# Shaping a minibinder against GDP-mannose 4,6-dehydratase

The starting design is a helical minibinder of 64 residues that the model cannot place reliably on its target, GDP-mannose 4,6-dehydratase from an uncultured Desulfovibrio species. All structures and effects on binding described here come from computation, not experiment.

Target sequence: MTHTLLVTGGAGFIGSAVVREVLAASAWRVVNVDKLTYSGNPASLTDVADSPRYHFIQADIADAAAMRAAFEIFEPDAVMHLAAESHVDRSIDSPAAFLETNVRGTFILLEEARRYWKSLLATAPAKARDFRFHHISTDEVFGDLPLDRPELRF

Starting design: QEIESKFQEELLEVLQSVFKEFKEAEKYFKENPEDDDDDHGKKLFKLFQEYYKKFQEIIEEFKQ

A model of the two together, with the target as the first chain:
Amino acid sequence: MTHTLLVTGGAGFIGSAVVREVLAASAWRVVNVDKLTYSGNPASLTDVADSPRYHFIQADIADAAAMRAAFEIFEPDAVMHLAAESHVDRSIDSPAAFLETNVRGTFILLEEARRYWKSLLATAPAKARDFRFHHISTDEVFGDLPLDRPELRF
Amino acid sequence: QEIESKFQEELLEVLQSVFKEFKEAEKYFKENPEDDDDDHGKKLFKLFQEYYKKFQEIIEEFKQ
């Protein structure tokens, strides 16, 4: 059975390292959702772009319809949301715009994940029981790499 | 024996983290009014009002 990780912000500095590690250390499929603003760089993942276990969606997580479609198509077993890397065009946005965008995007992503999880309760209860949502805050992104943390193991 | 969901526990923690980020943002705008050049503080407060009821519904689901 193939497990699927949905990563938001996976084209960023920390997010690309997470994507590479999951593909290298496991048999998991990775679905990377990134808006590709200034902080996101698809060139950071050219070495894994051809993997049959890697999928990329260029989308804003605040686009509820796009996120709903991603959950429906890929049916992830876990989500890793890299909040600091998924929202903001750093070149033109103020710190205030960055904070507002992170809060809004996280609310929308969380609501779509909850909707998906509720559908799993009806269709795949064991998968619903094991479903994980990892919210990686700005403190954790700038302080520690998530892969050094045992609690982030899947 | 009932199935426990790890997502329900994580969702509560995520909601608490999001509330913390909201409070930090609200504090930031209060302490730095010159940085609120596009009314981001007002936009964030409006967003909180729109999702406040949803937060309460989610919390109530996890008290069961």
């Amino acid at each position: 059975m193939t497990h699927t990780l949905l990563v938001t912000g996976g084209a960023g500095f920390i997010g690309s390292a997470v994507v590479r590690e999951v593909l290298a250390a496991s048999a998991w499929r990775v679905v990377n959702v990134d808006k590709l603003t200034y902080s996101g760089n698809p060139a950071s993942l050219t070495d894994v772009a051809d993997s049959p276990r890697y999928h990329f969606i260029q989308a804003d997580i605040a686009d509820a319809a796009a996120m709903r479609a991603a959950f429906e198509i890929f049916e992830p077993d876990a989500v890793m949301h890299l909040a600091a890397e998924s929202h903001v065009d750093r070149s033109i946005d103020s710190p205030a715009a960055f904070l507002e965008t992170n809060v809004r995007g996280t609310f929308i992503l969380l609501e779509e994940a909850r909707r998906y999880w509720k559908s799993l309760l009806a269709t795949a209860p064991a998968k619903a029981r094991d479903f994980r949502f990892h919210h990686i805050s700005t403190d954790e992104v700038f302080g520690d790499l998530p892969l050094d943390r045992p609690e982030l193991r899947f | 024996q009932e199935i426990e969901s790890k997502f329900q526990e994580e969702l509560l923690e995520v909601l608490q983290s999001v509330f913390k980020e909201f409070k930090e943002a609200e504090k930031y705008f209060k302490e730095n009014p010159e940085d609120d050049d596009d009314d981001h503080g007002k936009k964030l407060f409006k967003l909180f009002q729109e999702y406040y009821k949803k937060f309460q519904e989610i919390i109530e689901e996890f008290k069961q």

Each variant is built from the best design so far and compared with it. Substitutions are always in the binder, and target residues are identified as such.

## The binder's helices and N-terminal loop

The first variant, S5L/H40Y, changes a loop serine and a histidine in helix 3, neither with reliable contacts. It is predicted to impair binding. Its placement is also uncertain, so contacts cannot explain why.

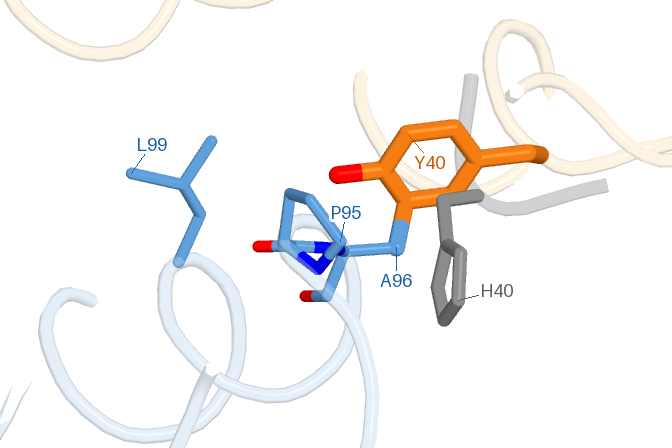
H40Y near target P95, A96 and L99, with the old binder laid onto the new pose (old side chain gray, new one orange, target residues blue). The close-ups each come from a single predicted structure, whose polar contacts are dashed; a bond that most other predictions lack is treated as absent in the text.

F7V/F55Y alters phenylalanines in helices 1 and 3, again without known partners. By the model, this variant is less likely to bind. No dependable pose emerges, and the effects of the smaller valine and the added hydroxyl cannot be separated.

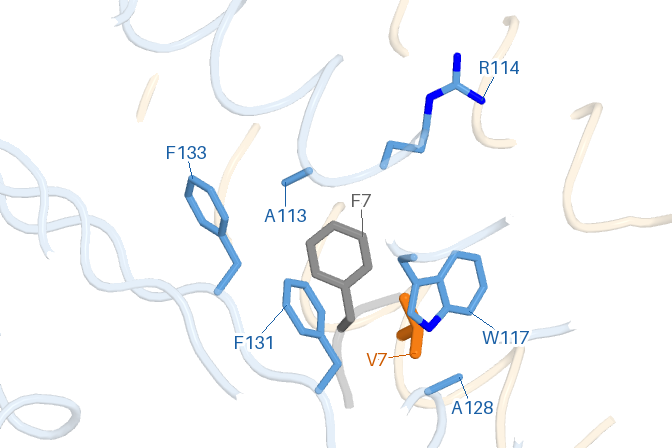
F7V beside target A113, R114, W117, F131 and F133.

E10P/D35Y replaces acidic residues in helices 1 and 2, whose contacts are likewise unknown. The pair is predicted to be damaging, and placement stays unresolved. Proline may disrupt helix 1, though the tyrosine could also contribute.

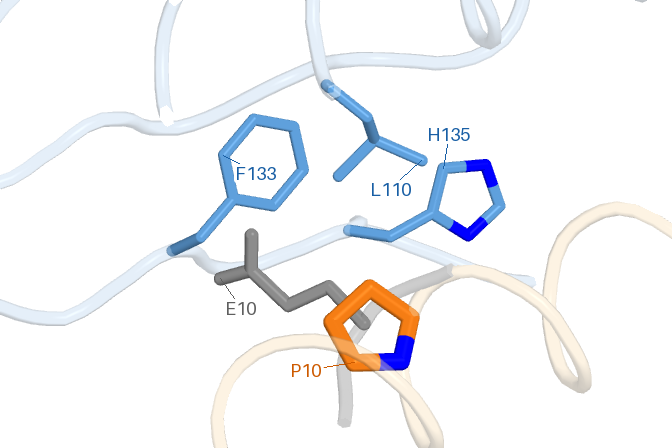
E10P near target L110, F133 and H135, with the old binder laid onto the new pose.

E4R/L47Y reverses a loop charge and puts an aromatic ring in helix 3, at positions with no established contacts. It is predicted to be tolerated, but still has no settled pose. The starting design remains the best so far.

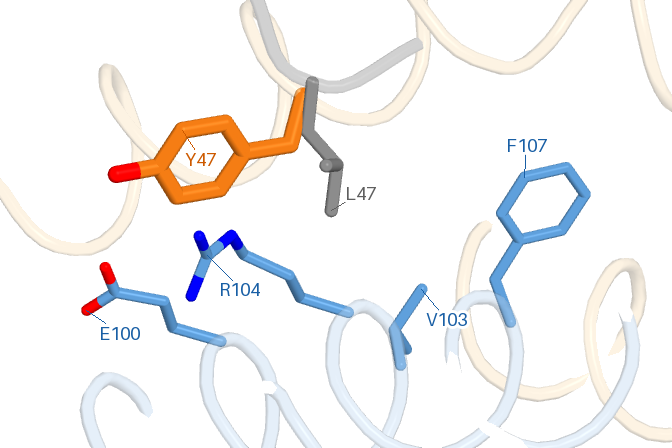
L47Y with target E100, V103, R104 and F107.

E10D shortens the helix 1 glutamate, still without a known partner, by one methylene group. This is predicted to improve binding and is carried forward. The binder now has a credible pose: D10 lies against target R132 and F133, forming a salt bridge with the arginine and a hydrogen bond to the F133 backbone. Since the charge is unchanged, the shorter reach probably positions the carboxylate better against this strand.

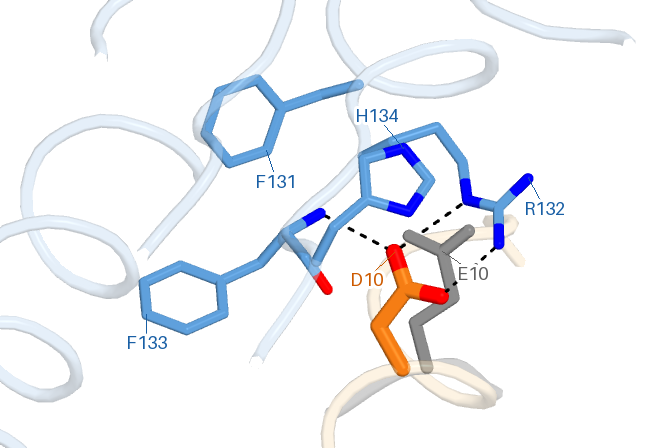
E10D beside target F131, R132, F133 and H134.

## Along the target helix from P95 to W117

In this pose, binder K54 forms a salt bridge with target E111. K54R is predicted to leave binding about the same and is not kept. Arginine only grazes E111, suggesting that a close pairing here is not essential.

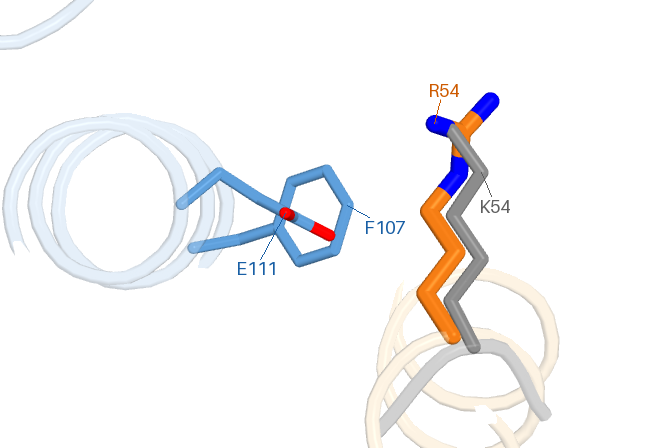
K54R with target F107 and E111.

F7L/Y28E changes both ends of helix 1. Binder F7 nestles among target A113, R114, W117, F131 and F133, with a backbone hydrogen bond to F131, while binder Y28 rests on target P95. The variant is far less likely to bind, by the model, and loses its reliable placement. Leucine may fill the aromatic pocket poorly, and glutamate offers proline little nonpolar surface. Either could be responsible.

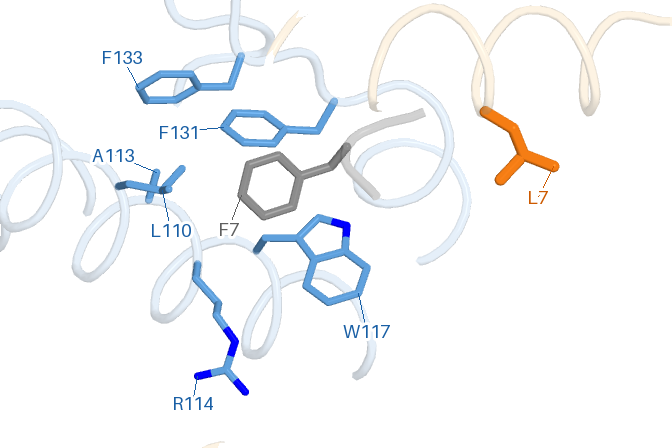
F7L among target L110, A113, R114, W117, F131 and F133, with the variant laid onto the earlier pose.

L44I/L47E replaces helix 3 leucines that both touch target V103, with binder L47 also reaching target R104. The pair is predicted to be advantageous, and both substitutions are kept. I44 now meets target E100, E47 forms a salt bridge with target R104, and binder L15 gains contact with target F107. The new charge pair plausibly outweighs having E47 near the target's acidic E100, although neither substitution is tested alone.

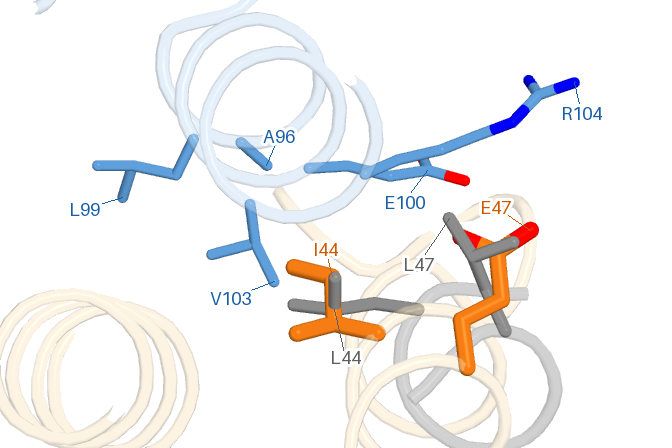
L44I/L47E with target A96, L99, E100, V103 and R104.

F19Y/Y51D alters a phenylalanine that brushes target R149 and E151 and a tyrosine lying on target F107. The changes are predicted to be tolerated, and neither is adopted. Y19 has no persistent partner, while D51 still touches target F107, hinting that position 51 does not need a ring.

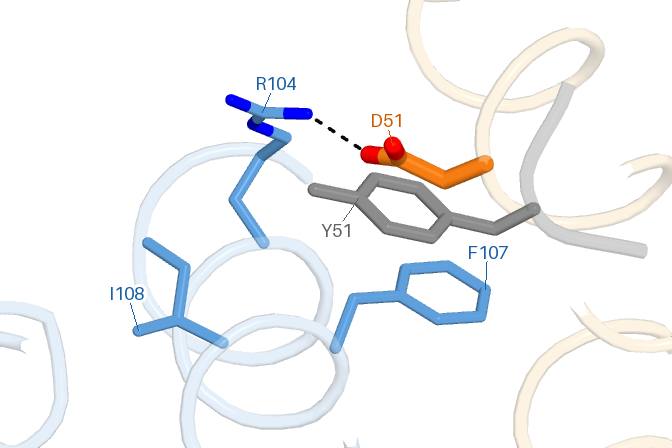
Y51D beside target R104, F107 and I108.

F7M/Y28H revisits binder F7, in its pocket beside target W117, and binder Y28, now against target P95, A96 and L99. It is predicted to impair binding severely, and the pose becomes uncertain. Flexible methionine and the smaller, more polar histidine may fail to reproduce the original packing, but their separate effects are unknown.

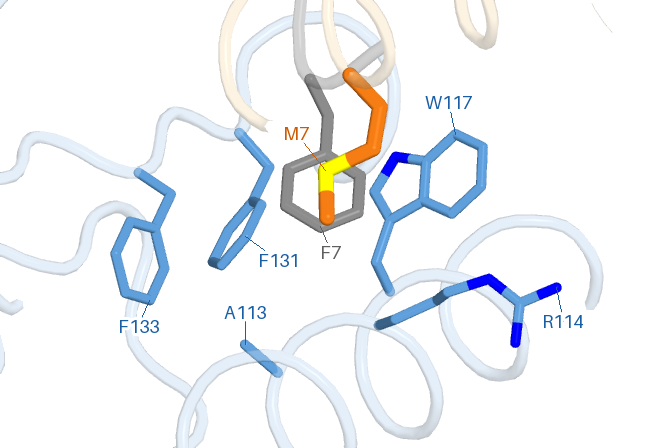
F7M among target A113, R114, W117, F131 and F133.

## The middle of helix 1 and the surface around target F107

E21Q removes the charge from a binder residue that hydrogen bonds to target H135. Predicted binding is essentially unchanged, so E21 stays. Glutamine makes only glancing contact with target F98, N102, H135 and S137. Elsewhere, binder Y52 meets target F107 and binder E47 no longer sits close to target E100, which may offset the lost hydrogen bond.

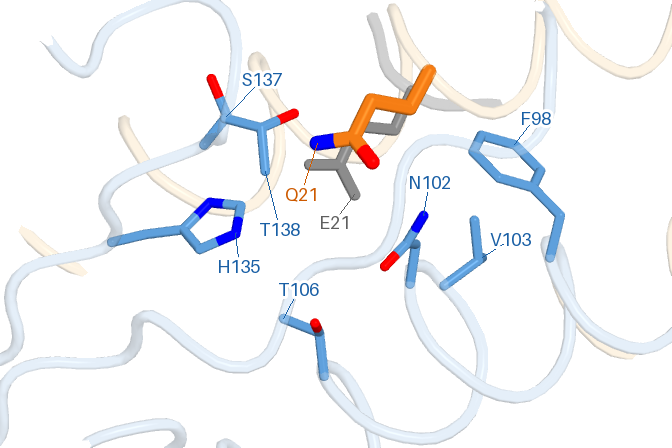
E21Q with nearby target residues, including F98, N102, H135 and S137.

Q16R adds a positive charge at a helix 1 position with no lasting target contact. It is predicted to be tolerated and is not retained. Arginine finds no steady partner either, which probably explains the neutral result, despite new contacts from binder F29 and Y52 to target P95 and F107, respectively.

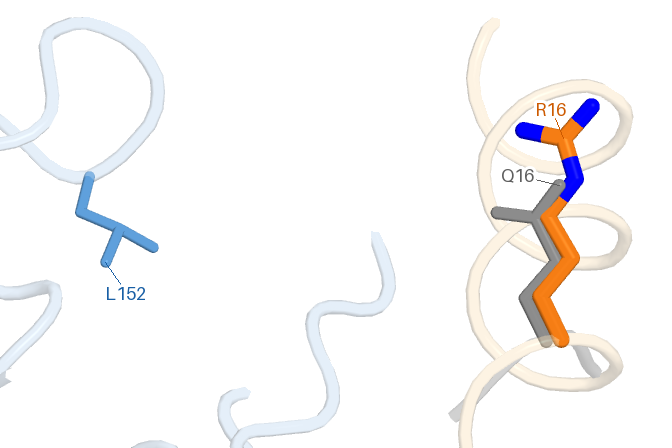
Q16R shown with target L152.

S17I/F55Y changes a serine that hydrogen bonds to target H135 and a phenylalanine set against target F107, L110 and E111. By the model, this variant is more likely to bind, and it becomes the best design so far. I17 trades the hydrogen bond for packing against target H135 and S137. Y55 keeps the ring's contacts, reaches target R114 and hydrogen bonds to target E111, while binder E47 is no longer near target E100.

Either substitution could supply the gain. F55Y also appeared in the unfavorable F7V/F55Y, a reminder that a pair's outcome is no verdict on each member.

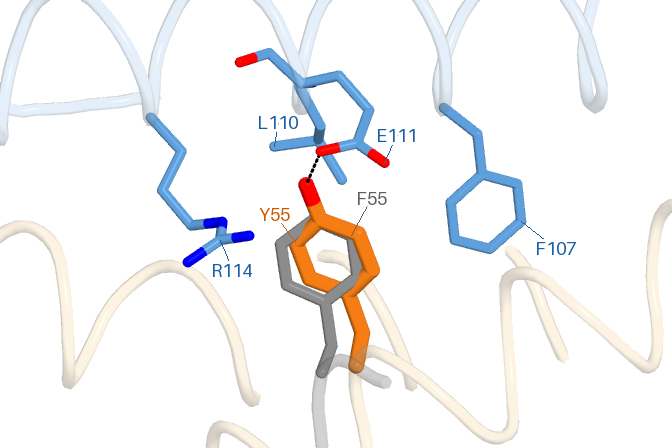
F55Y with target F107, L110, E111 and R114.

F48T/Y51L trims two aromatic residues in helix 3: F48 contacts target V103 and F107, and Y51 contacts target F107 and E111. The pair is predicted to improve binding greatly and is carried forward. T48 touches target L99, V103, R104 and F107, while L51 keeps the tyrosine's partners. Binder F19, F22 and I44 gain contacts with target F107, L99 and R104, respectively, though some packing is lost, including binder Y55 against target L110. Together, the smaller side chains may let both helices settle more closely onto the target.

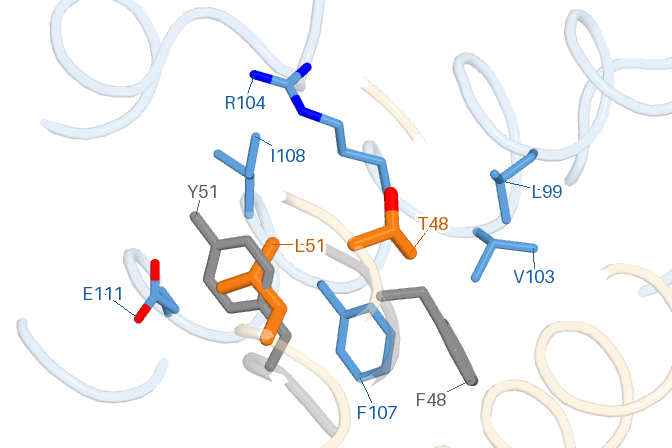
F48T/Y51L against target L99, V103, R104, F107, I108 and E111.

## Helix 1 near target W117 and at position 24

F7A/E24R removes the ring from the pocket between target W117 and F133 and reverses the charge of a glutamate with no stable partner. It is predicted to be damaging. A7 touches only target W117, and binder positions 6 and 7 lose their backbone hydrogen bonds to the target. R24 gains a salt bridge with target D139, apparently too little to compensate for the emptied pocket.

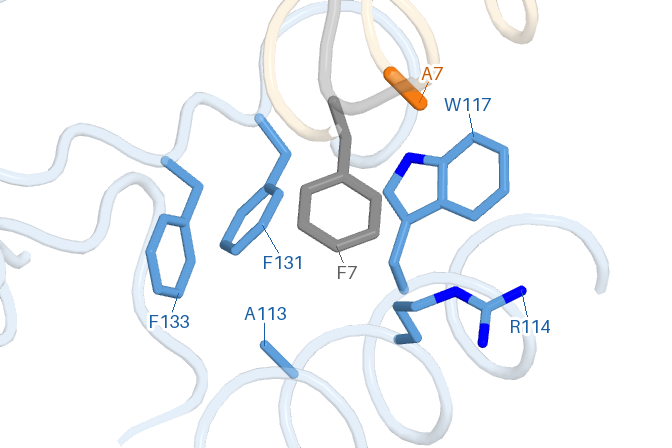
F7A among target A113, R114, W117, F131 and F133.

Q8R/E24R combines the same charge reversal with replacement of a glutamine that leans on target W117. The model makes this variant less likely to bind. R8 still touches that tryptophan and R24 has no consistent partner, while binder K6 and H40 lose packing against target D130 and E100. Added positive charge near the target's arginines may disturb the fit, but the contacts do not settle the cause.

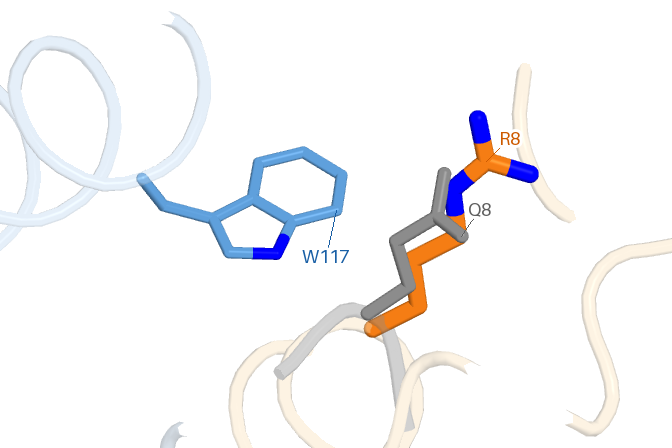
Q8R beside target W117.

## The whole interface

The best design overall carries E10D/S17I/L44I/L47E/T48 in place of F48/Y51L/F55Y. By the model, it has a well-defined interface and is far more likely to bind than the starting design.

Final design: QEIESKFQEDLLEVLQIVFKEFKEAEKYFKENPEDDDDDHGKKIFKETQELYKKYQEIIEEFKQ

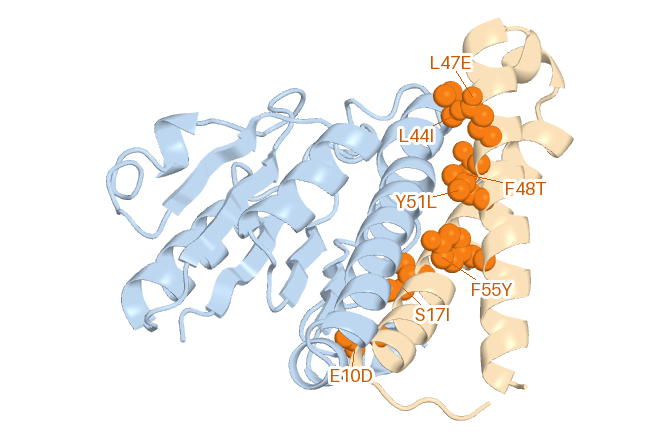
The final complex, with the target pale blue, the binder pale orange and side chains that differ from the start as orange spheres.

The predictions favor a binder that covers the target's nonpolar stripe of L99, V103, F107 and L110. Hydrophobic binder residues L11, V14, L15, V18, F19 and F22 do this from helix 1, while helix 3 does better with threonine and leucine at positions 48 and 51 than with two bulky rings. At one end, binder F7 fills the pocket by target W117, F131 and F133; at the other, binder Y28 and F29 cover target P95.

Around this core, the clearest preference is a short acid at binder position 10, facing target R132. An acid at 47 for target R104, isoleucine at 17 against target H135 and tyrosine at 55 for target E111 are also favored, though each was tested only in a pair. The predictions argue against replacing binder F7, since every variant doing so fared worse, albeit always alongside another substitution. With the same caveat, they discourage replacing binder Y28, putting proline at position 10 or adding arginines at 8 and 24.